Single-residue changes in a three-helix minibinder modelled against a DUF4333 domain

The target, a DUF4333 domain-containing protein from Nocardiaceae, poses a mixed chemical problem. The modelled site centres on a helix that offers a small nonpolar surface closely bordered by acidic side chains. Loops on either side add exposed backbone groups, and a short strand contributes basic and aromatic character. A binder must therefore bury nonpolar side chains in a narrow strip while satisfying charge and hydrogen bonding around it. The complexes described here were modelled, and every binding outcome was predicted from those models, not measured.

Target sequence: MRARPVTPSTALTGGIAEIACENAIEDQLKAPSTADFPDTNSKRISGGAFDVRGIVDSENAFGGTVRNYFGCTVAPAGYDKHRVTVNELTNN
Starting binder sequence: SKVMKYLNIGKNLLEFLEERRDDPKIAKYAKLVAKKLKKFLKAYQKGEASDEKLERLVRKFIRRALRLLREEFPEYREDFDEIEEMMN

Co-folded model of the target and the binder:
């Protein structure tokens, strides 16, 4: 049986965390196909996890643009998986 | 259409990543890129946004993915440069 190394630092990076967070944010939007992410950034935190924050612009039911601020924690979840927790998705 | 042009370039990037998925970081990028390209294709097929807007969003995503991949995999910088040149 082949060993399966699972370490947070080898599989999860800031870039991966940013895209994973954005995908999770889109899943919470009413019109995700219009979503634009002008500013997404990440910071490493303990446990090989990342704190991801940014801005998402999307369209509301009236055709106007709504800006939301989001925050996620993206953490290793064993065996080459990660868990995204959306901590914030709010208007300013 | 220009949306399909950029989606096809994204597919080329995805194929490059899929060939190298023994690397767990590349495997994760492949999964995330595939998910995003599928969302864009669905939006295009359903007319959920204008072609101009979708073209911009797809282009922006591919350029961002290439920037991140170039930083994390400098050994493949030339391959990512070739894909980005297809965008021009």

On the target, I16, I19 and A20 form the nonpolar strip, and E18, E22, E26 and D27 supply most of the nearby negative charge. The loop through T34, A35 and D36 lies at one end of the site, and Y79, D80, K81 and H82 lie at the other. The 88-residue binder met this surface with its second and third helices. In the starting model, binder residues Y29, L32, F61 and L68 covered the nonpolar strip, while K35, K36, K39 and R64 paired with target acids. Binder residues K53, L57 and K60 reached toward the T34 to D36 loop or its surroundings. Each trial below made one change to the incumbent, the best design up to that point.

Trial 1. The change was R63K, on the third helix of the binder. R63 had no lasting contact with the target. Predicted affinity was essentially unchanged, and the incumbent kept R63. K63 made no lasting contact either. The change also preserved the positive charge, so a neutral result was unsurprising for a side chain that appeared to lie outside the interface.

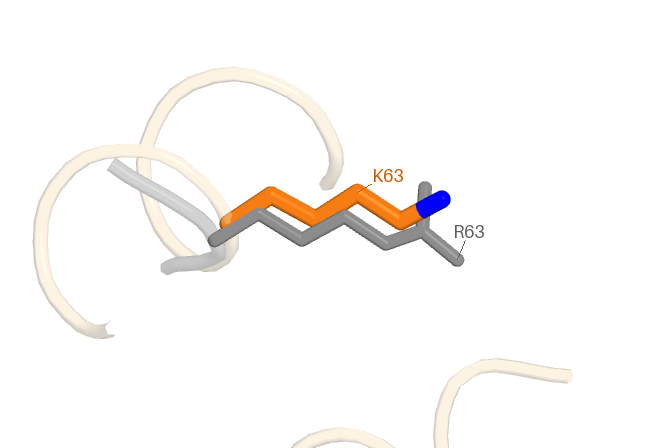
Close-up of R63K, with the old side chain in gray and the new one in orange; no target residue is close enough to be drawn. Only one of the repeated predictions is pictured each time, with dashes for its possible hydrogen bonds; the text goes by what most predictions agree on, which may be fewer bonds.

Trial 2. The change was A65T, also on the third helix, where A65 had made no lasting contact with the target. Predicted affinity increased greatly, and T65 was carried forward in the new incumbent. The new side chain itself made only a marginal contact with target I19. Elsewhere, the backbones of binder R21 and D22 gained hydrogen bonds to Y79, and R21 formed a salt bridge with D80, while K28 lost its hydrogen bond to the backbone of D80. These distant gains may have contributed, but the contacts do not show how T65 would have produced them.

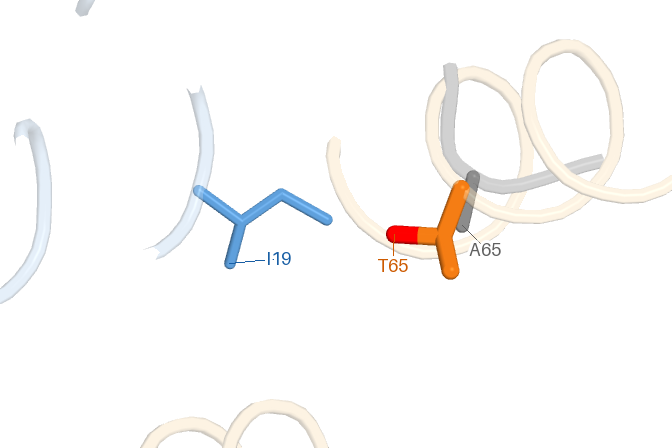
Close-up of A65T with target residue I19.

Trial 3. The change was Y29F, on the second helix. Y29 lay against target G15, I16 and I19, in the middle of the nonpolar strip. Predicted affinity was far lower, so Y29 was retained. F29 still rested on the same three residues. Away from the change, binder K28 lost its packing against L12, and E72 lost hydrogen bonds to T13 and to the backbone of G15. Those losses may have mattered, but the contacts give no firm explanation for so large a fall.

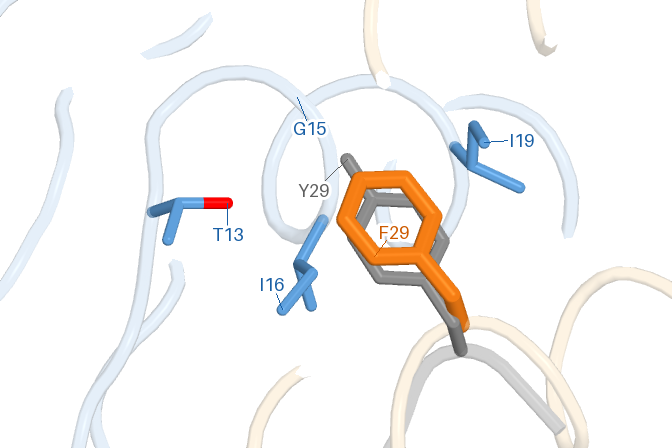
Close-up of Y29F with target residues T13, G15, I16 and I19.

Trial 4. The change was L32F, one helical turn beyond Y29. L32 packed against target I16, I19, A20 and H82. The change was expected to reduce affinity severely, and the incumbent stood. F32 touched the same four residues, and K28 gained hydrogen bonds to H82 and to the backbone of D80. Against this, R21 and D22 lost their links to Y79 and D80. A likely reason is size: the bulkier aromatic ring may have been poorly accommodated where leucine had fitted.

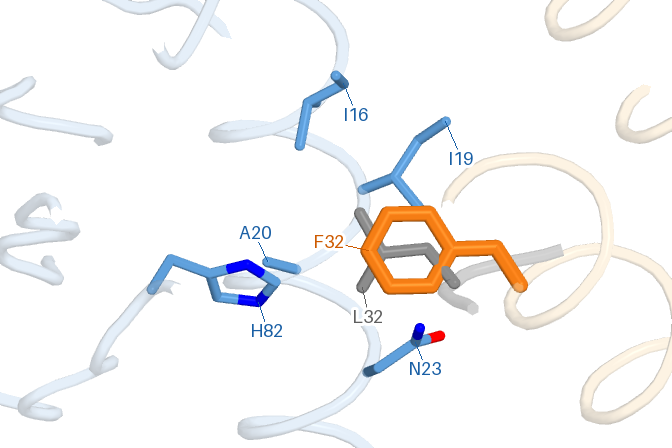
Close-up of L32F with target residues I16, I19, A20, N23 and H82.

Trial 5. The change was R21E, in the loop leading into the second helix. R21 made a backbone hydrogen bond to target Y79 and a salt bridge with D80. Predicted affinity decreased, and R21 was kept. E21 had no lasting contact with the target, and the neighbouring contacts of D22, P24 and A27 with Y79 also disappeared, although K28 regained a hydrogen bond to the backbone of D80. Placing a negative charge near the negatively charged D80 probably caused repulsion where there had been attraction.

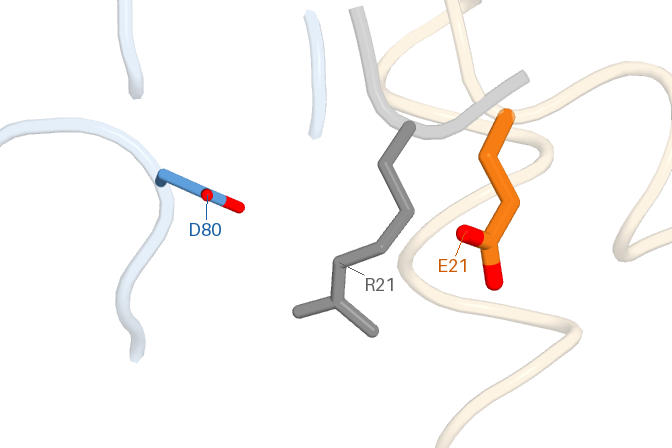
Close-up of R21E with target residue D80.

Trial 6. The change was F40W, toward the far end of the second helix. F40 had no lasting contact with the target. Predicted affinity was higher, and W40 joined T65 in the incumbent. The W40 side chain packed on target S33 and formed a hydrogen bond to its backbone. Other contacts were exchanged: K31 paired with D80, K36 with E22, and the L32 backbone bonded to N23, while K39 lost its contacts with N23 and D27 and E48 lost a hydrogen bond to S33. Tryptophan is larger than phenylalanine and can form hydrogen bonds, which plausibly accounts for the new contact at S33.

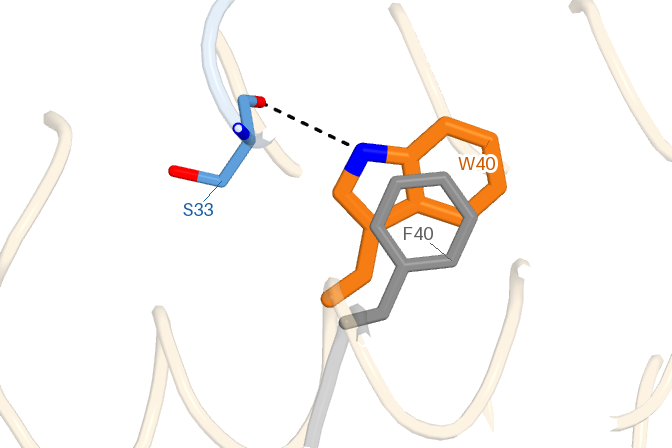
Close-up of F40W with target residue S33.

Trial 7. The change was D22H, in the loop before the second helix, where D22 made a backbone hydrogen bond to target Y79. No meaningful shift in predicted affinity followed, and D22 remained. H22 kept the same bond, although binder A27 no longer packed on Y79. Because the contact came from the backbone, replacing the side chain probably had little to disturb.

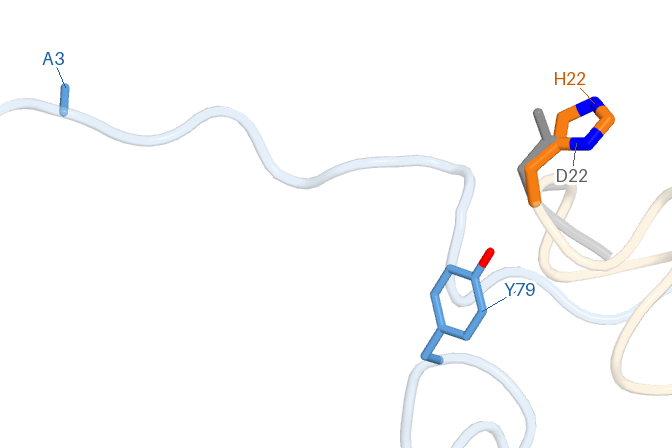
Close-up of D22H with target residues A3 and Y79.

Trial 8. The change was L57K, on the third helix. L57 packed against target T34, A35 and D36. Predicted affinity fell by a large margin, and L57 was retained. The K57 side chain formed hydrogen bonds to the backbones of S33 and A35, and K39 gained a salt bridge with D27. In exchange, the leucine's packing was gone, along with the L32 backbone bond to N23 and the packing of K39 on E26 and P32. The new polar contacts apparently did not compensate for losing a nonpolar side chain here.

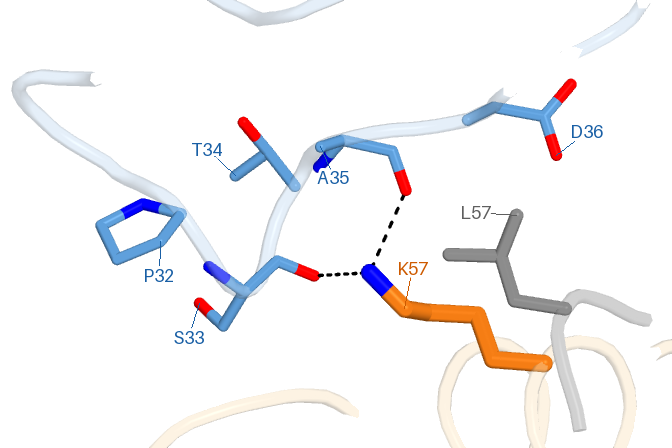
Close-up of L57K with target residues P32, S33, T34, A35 and D36.

Trial 9. The change was Y29R, at the position examined in trial 3. Y29 again covered target G15, I16 and I19. Predicted affinity was drastically lower, and the incumbent did not change. With R29 in place, the binder could no longer be positioned reliably on the target, so no new contacts can be described. A charged side chain facing two isoleucines is a reasonable explanation.

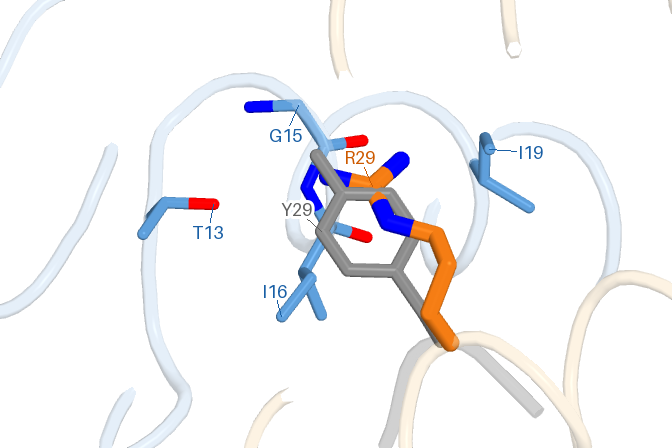
Close-up of Y29R with target residues T13, G15, I16 and I19.

Trial 10. The change was L32F again, now tested alongside W40. L32 packed against target I16, I19, A20 and H82, and its backbone also bonded to N23. As before, the change was expected to reduce affinity strongly, and L32 stayed. F32 kept its contacts with I16, I19 and A20 but lost those with H82 and N23. K28 moved onto H82 and the backbone of D80, while R21, D22 and P24 all lost contact with Y79. The repeated result again suggests that the larger ring suited this position poorly.

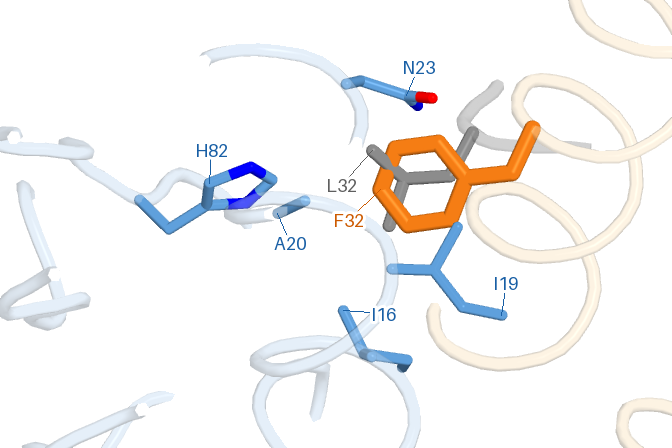
Close-up of L32F in the later incumbent with target residues I16, I19, A20, N23 and H82.

Trial 11. The change was R21Q, in the same loop position as trial 5. In this incumbent, R21 contacted the target only through its backbone hydrogen bond to Y79. Predicted affinity held level, and R21 was kept. Q21 made no lasting contact, and D22, P24 and A27 also released Y79, while K28 gained a hydrogen bond to the backbone of D80. Glutamine is neutral, so it would have avoided the repulsion suspected for E21.

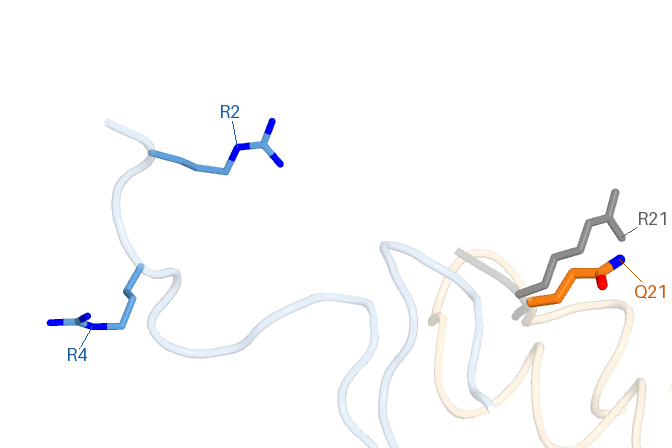
Close-up of R21Q with target residues R2 and R4.

Trial 12. The change was W40Y. W40 packed on target S33 and formed a side-chain hydrogen bond to its backbone. Predicted affinity was lower, so W40 remained. Y40 had no lasting contact with the target. K39 recovered its contacts with N23 and D27, and K53 bonded to the backbone of T34, but the L32 backbone bond to N23 was lost, as were the contacts of K36 with E22 and N23. The smaller tyrosine side chain apparently did not replace tryptophan's contact with S33.

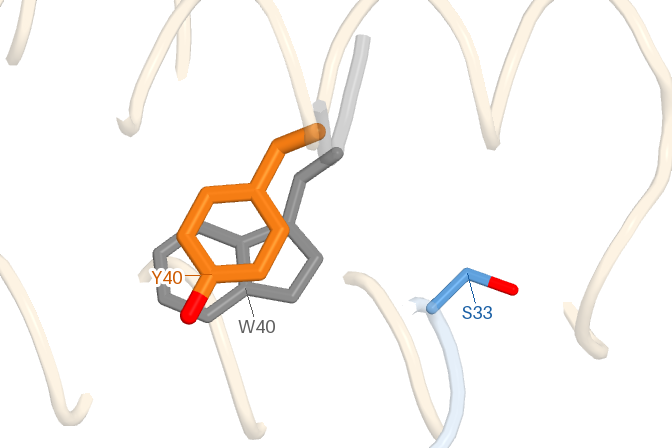
Close-up of W40Y with target residue S33.

Trial 13. The change was Y29L, a third substitution where Y29 lay over target G15, I16 and I19. Predicted affinity was about equal to that of the incumbent, which kept Y29. L29 made only a slight contact with I19. E72 lost its hydrogen bonds to T13 and the backbone of G15, and A27 lost Y79, while K60 gained a hydrogen bond to the backbone of F37. Leucine is nonpolar, which may have helped it here. Yet it lacks tyrosine's hydroxyl, as phenylalanine does, and the same E72 bonds were lost in trial 3. Neither feature alone therefore explains the poor result for F29.

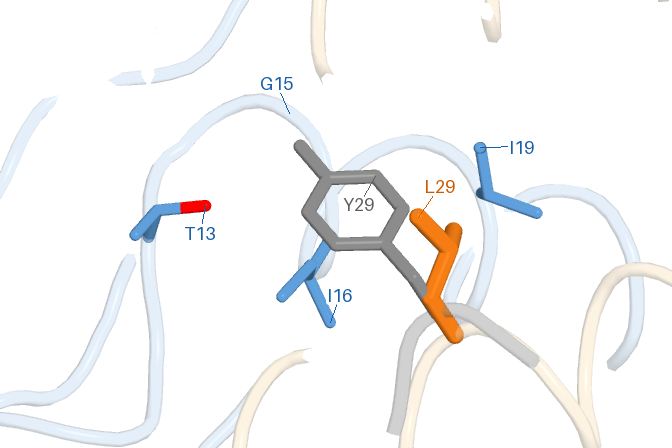
Close-up of Y29L with target residues T13, G15, I16 and I19.

Trial 14. The change was K28Q, on the second helix. K28 packed against target A11, L12, I16 and D80, and its side chain formed hydrogen bonds to the backbones of G78 and Y79. The change was expected to enhance affinity, and Q28 was carried forward with T65 and W40. Q28 packed on I16, D80, K81 and H82 and formed hydrogen bonds to H82 and to the backbone of A11. P24 also gained D80, although R21 and A27 lost Y79 and K31 lost D80. A neutral, polar side chain probably sat more comfortably than lysine beside the positively charged K81.

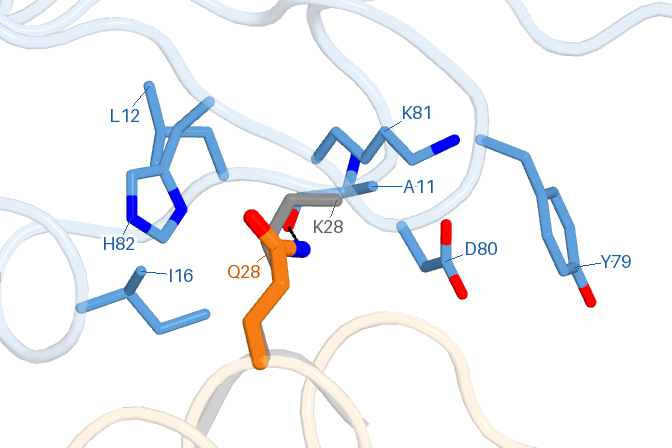
Close-up of K28Q with target residues A11, L12, I16, Y79, D80, K81 and H82.

Trial 15. The change was R64Y, on the third helix, where R64 formed salt bridges with target E18 and E22. Predicted affinity did not move appreciably, and R64 was retained. Y64 formed a hydrogen bond to E18, while K36 gained packing on E26 and L68 on I19. The new polar contact and these neighbouring gains may have offset the lost charge pairing.

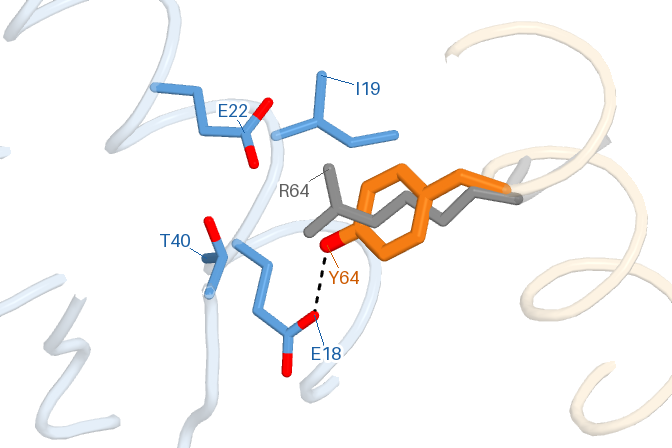
Close-up of R64Y with target residues E18, I19, E22 and T40.

Trial 16. The change was Q28Y. Q28 packed on target I16, D80, K81 and H82, with hydrogen bonds to H82 and the backbone of A11. Predicted affinity decreased, and Q28 stayed in place. Y28 packed more widely, reaching A11 and L12 as well, and bonded to the backbone of K81. It lost both of glutamine's hydrogen bonds, however, and P24 lost D80 while E72 lost the backbone of G15. Broader packing apparently did not make up for the lost polar contacts.

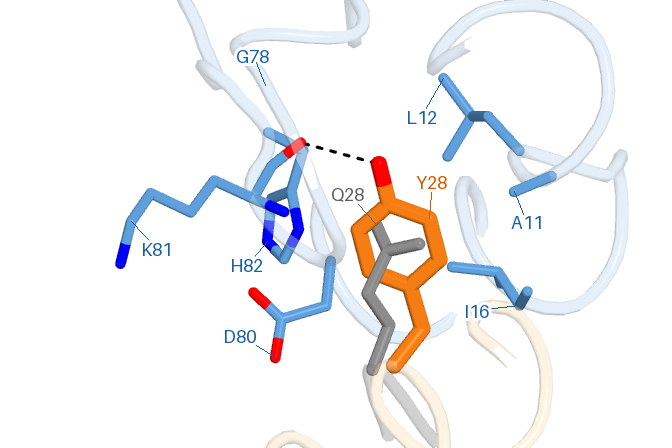
Close-up of Q28Y with target residues A11, L12, I16, G78, D80, K81 and H82.

Trial 17. The change was K25E, near the start of the second helix, where K25 packed against target A11, T13 and I16. Predicted affinity was effectively the same, and K25 was kept. E25 preserved that packing and added salt bridges with R2 and R4, as expected for opposite charges. Nearby, D23 paired with R2, P24 packed on V6, and the E72 backbone bonded to R4. Why these additions brought no predicted gain is not evident from the contacts.

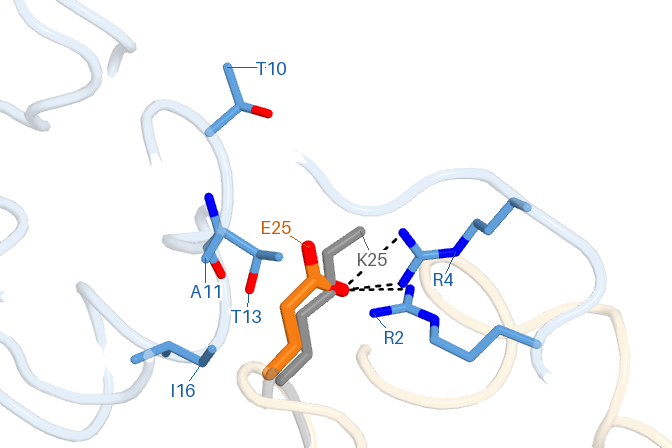
Close-up of K25E with target residues R2, R4, T10, A11, T13 and I16.

The best design overall was the incumbent from trial 14, which carried A65T, F40W and K28Q. Its predicted affinity was far higher than that of the starting design, and its modelled interface was well defined.

Final binder sequence: SKVMKYLNIGKNLLEFLEERRDDPKIAQYAKLVAKKLKKWLKAYQKGEASDEKLERLVRKFIRRTLRLLREEFPEYREDFDEIEEMMN

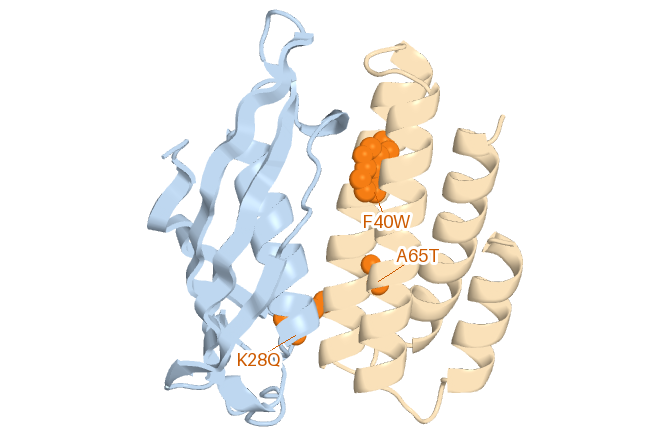
The whole final complex, with the target in pale blue, the binder in pale orange, and the side chains that differ from the start shown as orange spheres.

Taken together, the predictions favor a binder that places compact nonpolar side chains over the target's I16, I19 and A20 and against its T34 to D36 loop. Leucine was preferred at binder position 32, where phenylalanine failed in two backgrounds, and at position 57, where lysine was strongly unfavorable. At position 29, tyrosine and leucine performed alike and arginine should be avoided; phenylalanine also fared badly, for reasons that remain unclear.

Around that core, the predictions favor side chains matched to local polarity. Position 40 favored tryptophan, which reached S33, over phenylalanine or tyrosine. Position 28 favored glutamine, which bonded to A11 and H82, over lysine or tyrosine. Threonine at position 65 gave a large predicted gain over alanine, but its mechanism is uncertain. Position 21 accepted arginine or glutamine but not glutamate, which is best kept away from D80.

Positions 22, 25, 63 and 64 tolerated the changes tried, so they offer freedom more than clear opportunity. Basic residues at 35, 36, 39, 56 and 60 faced target acids in the final model and seem sensible to keep, although none was varied here. New contacts alone were a poor guide: K57 and Y28 both gained some and were still predicted to bind less well.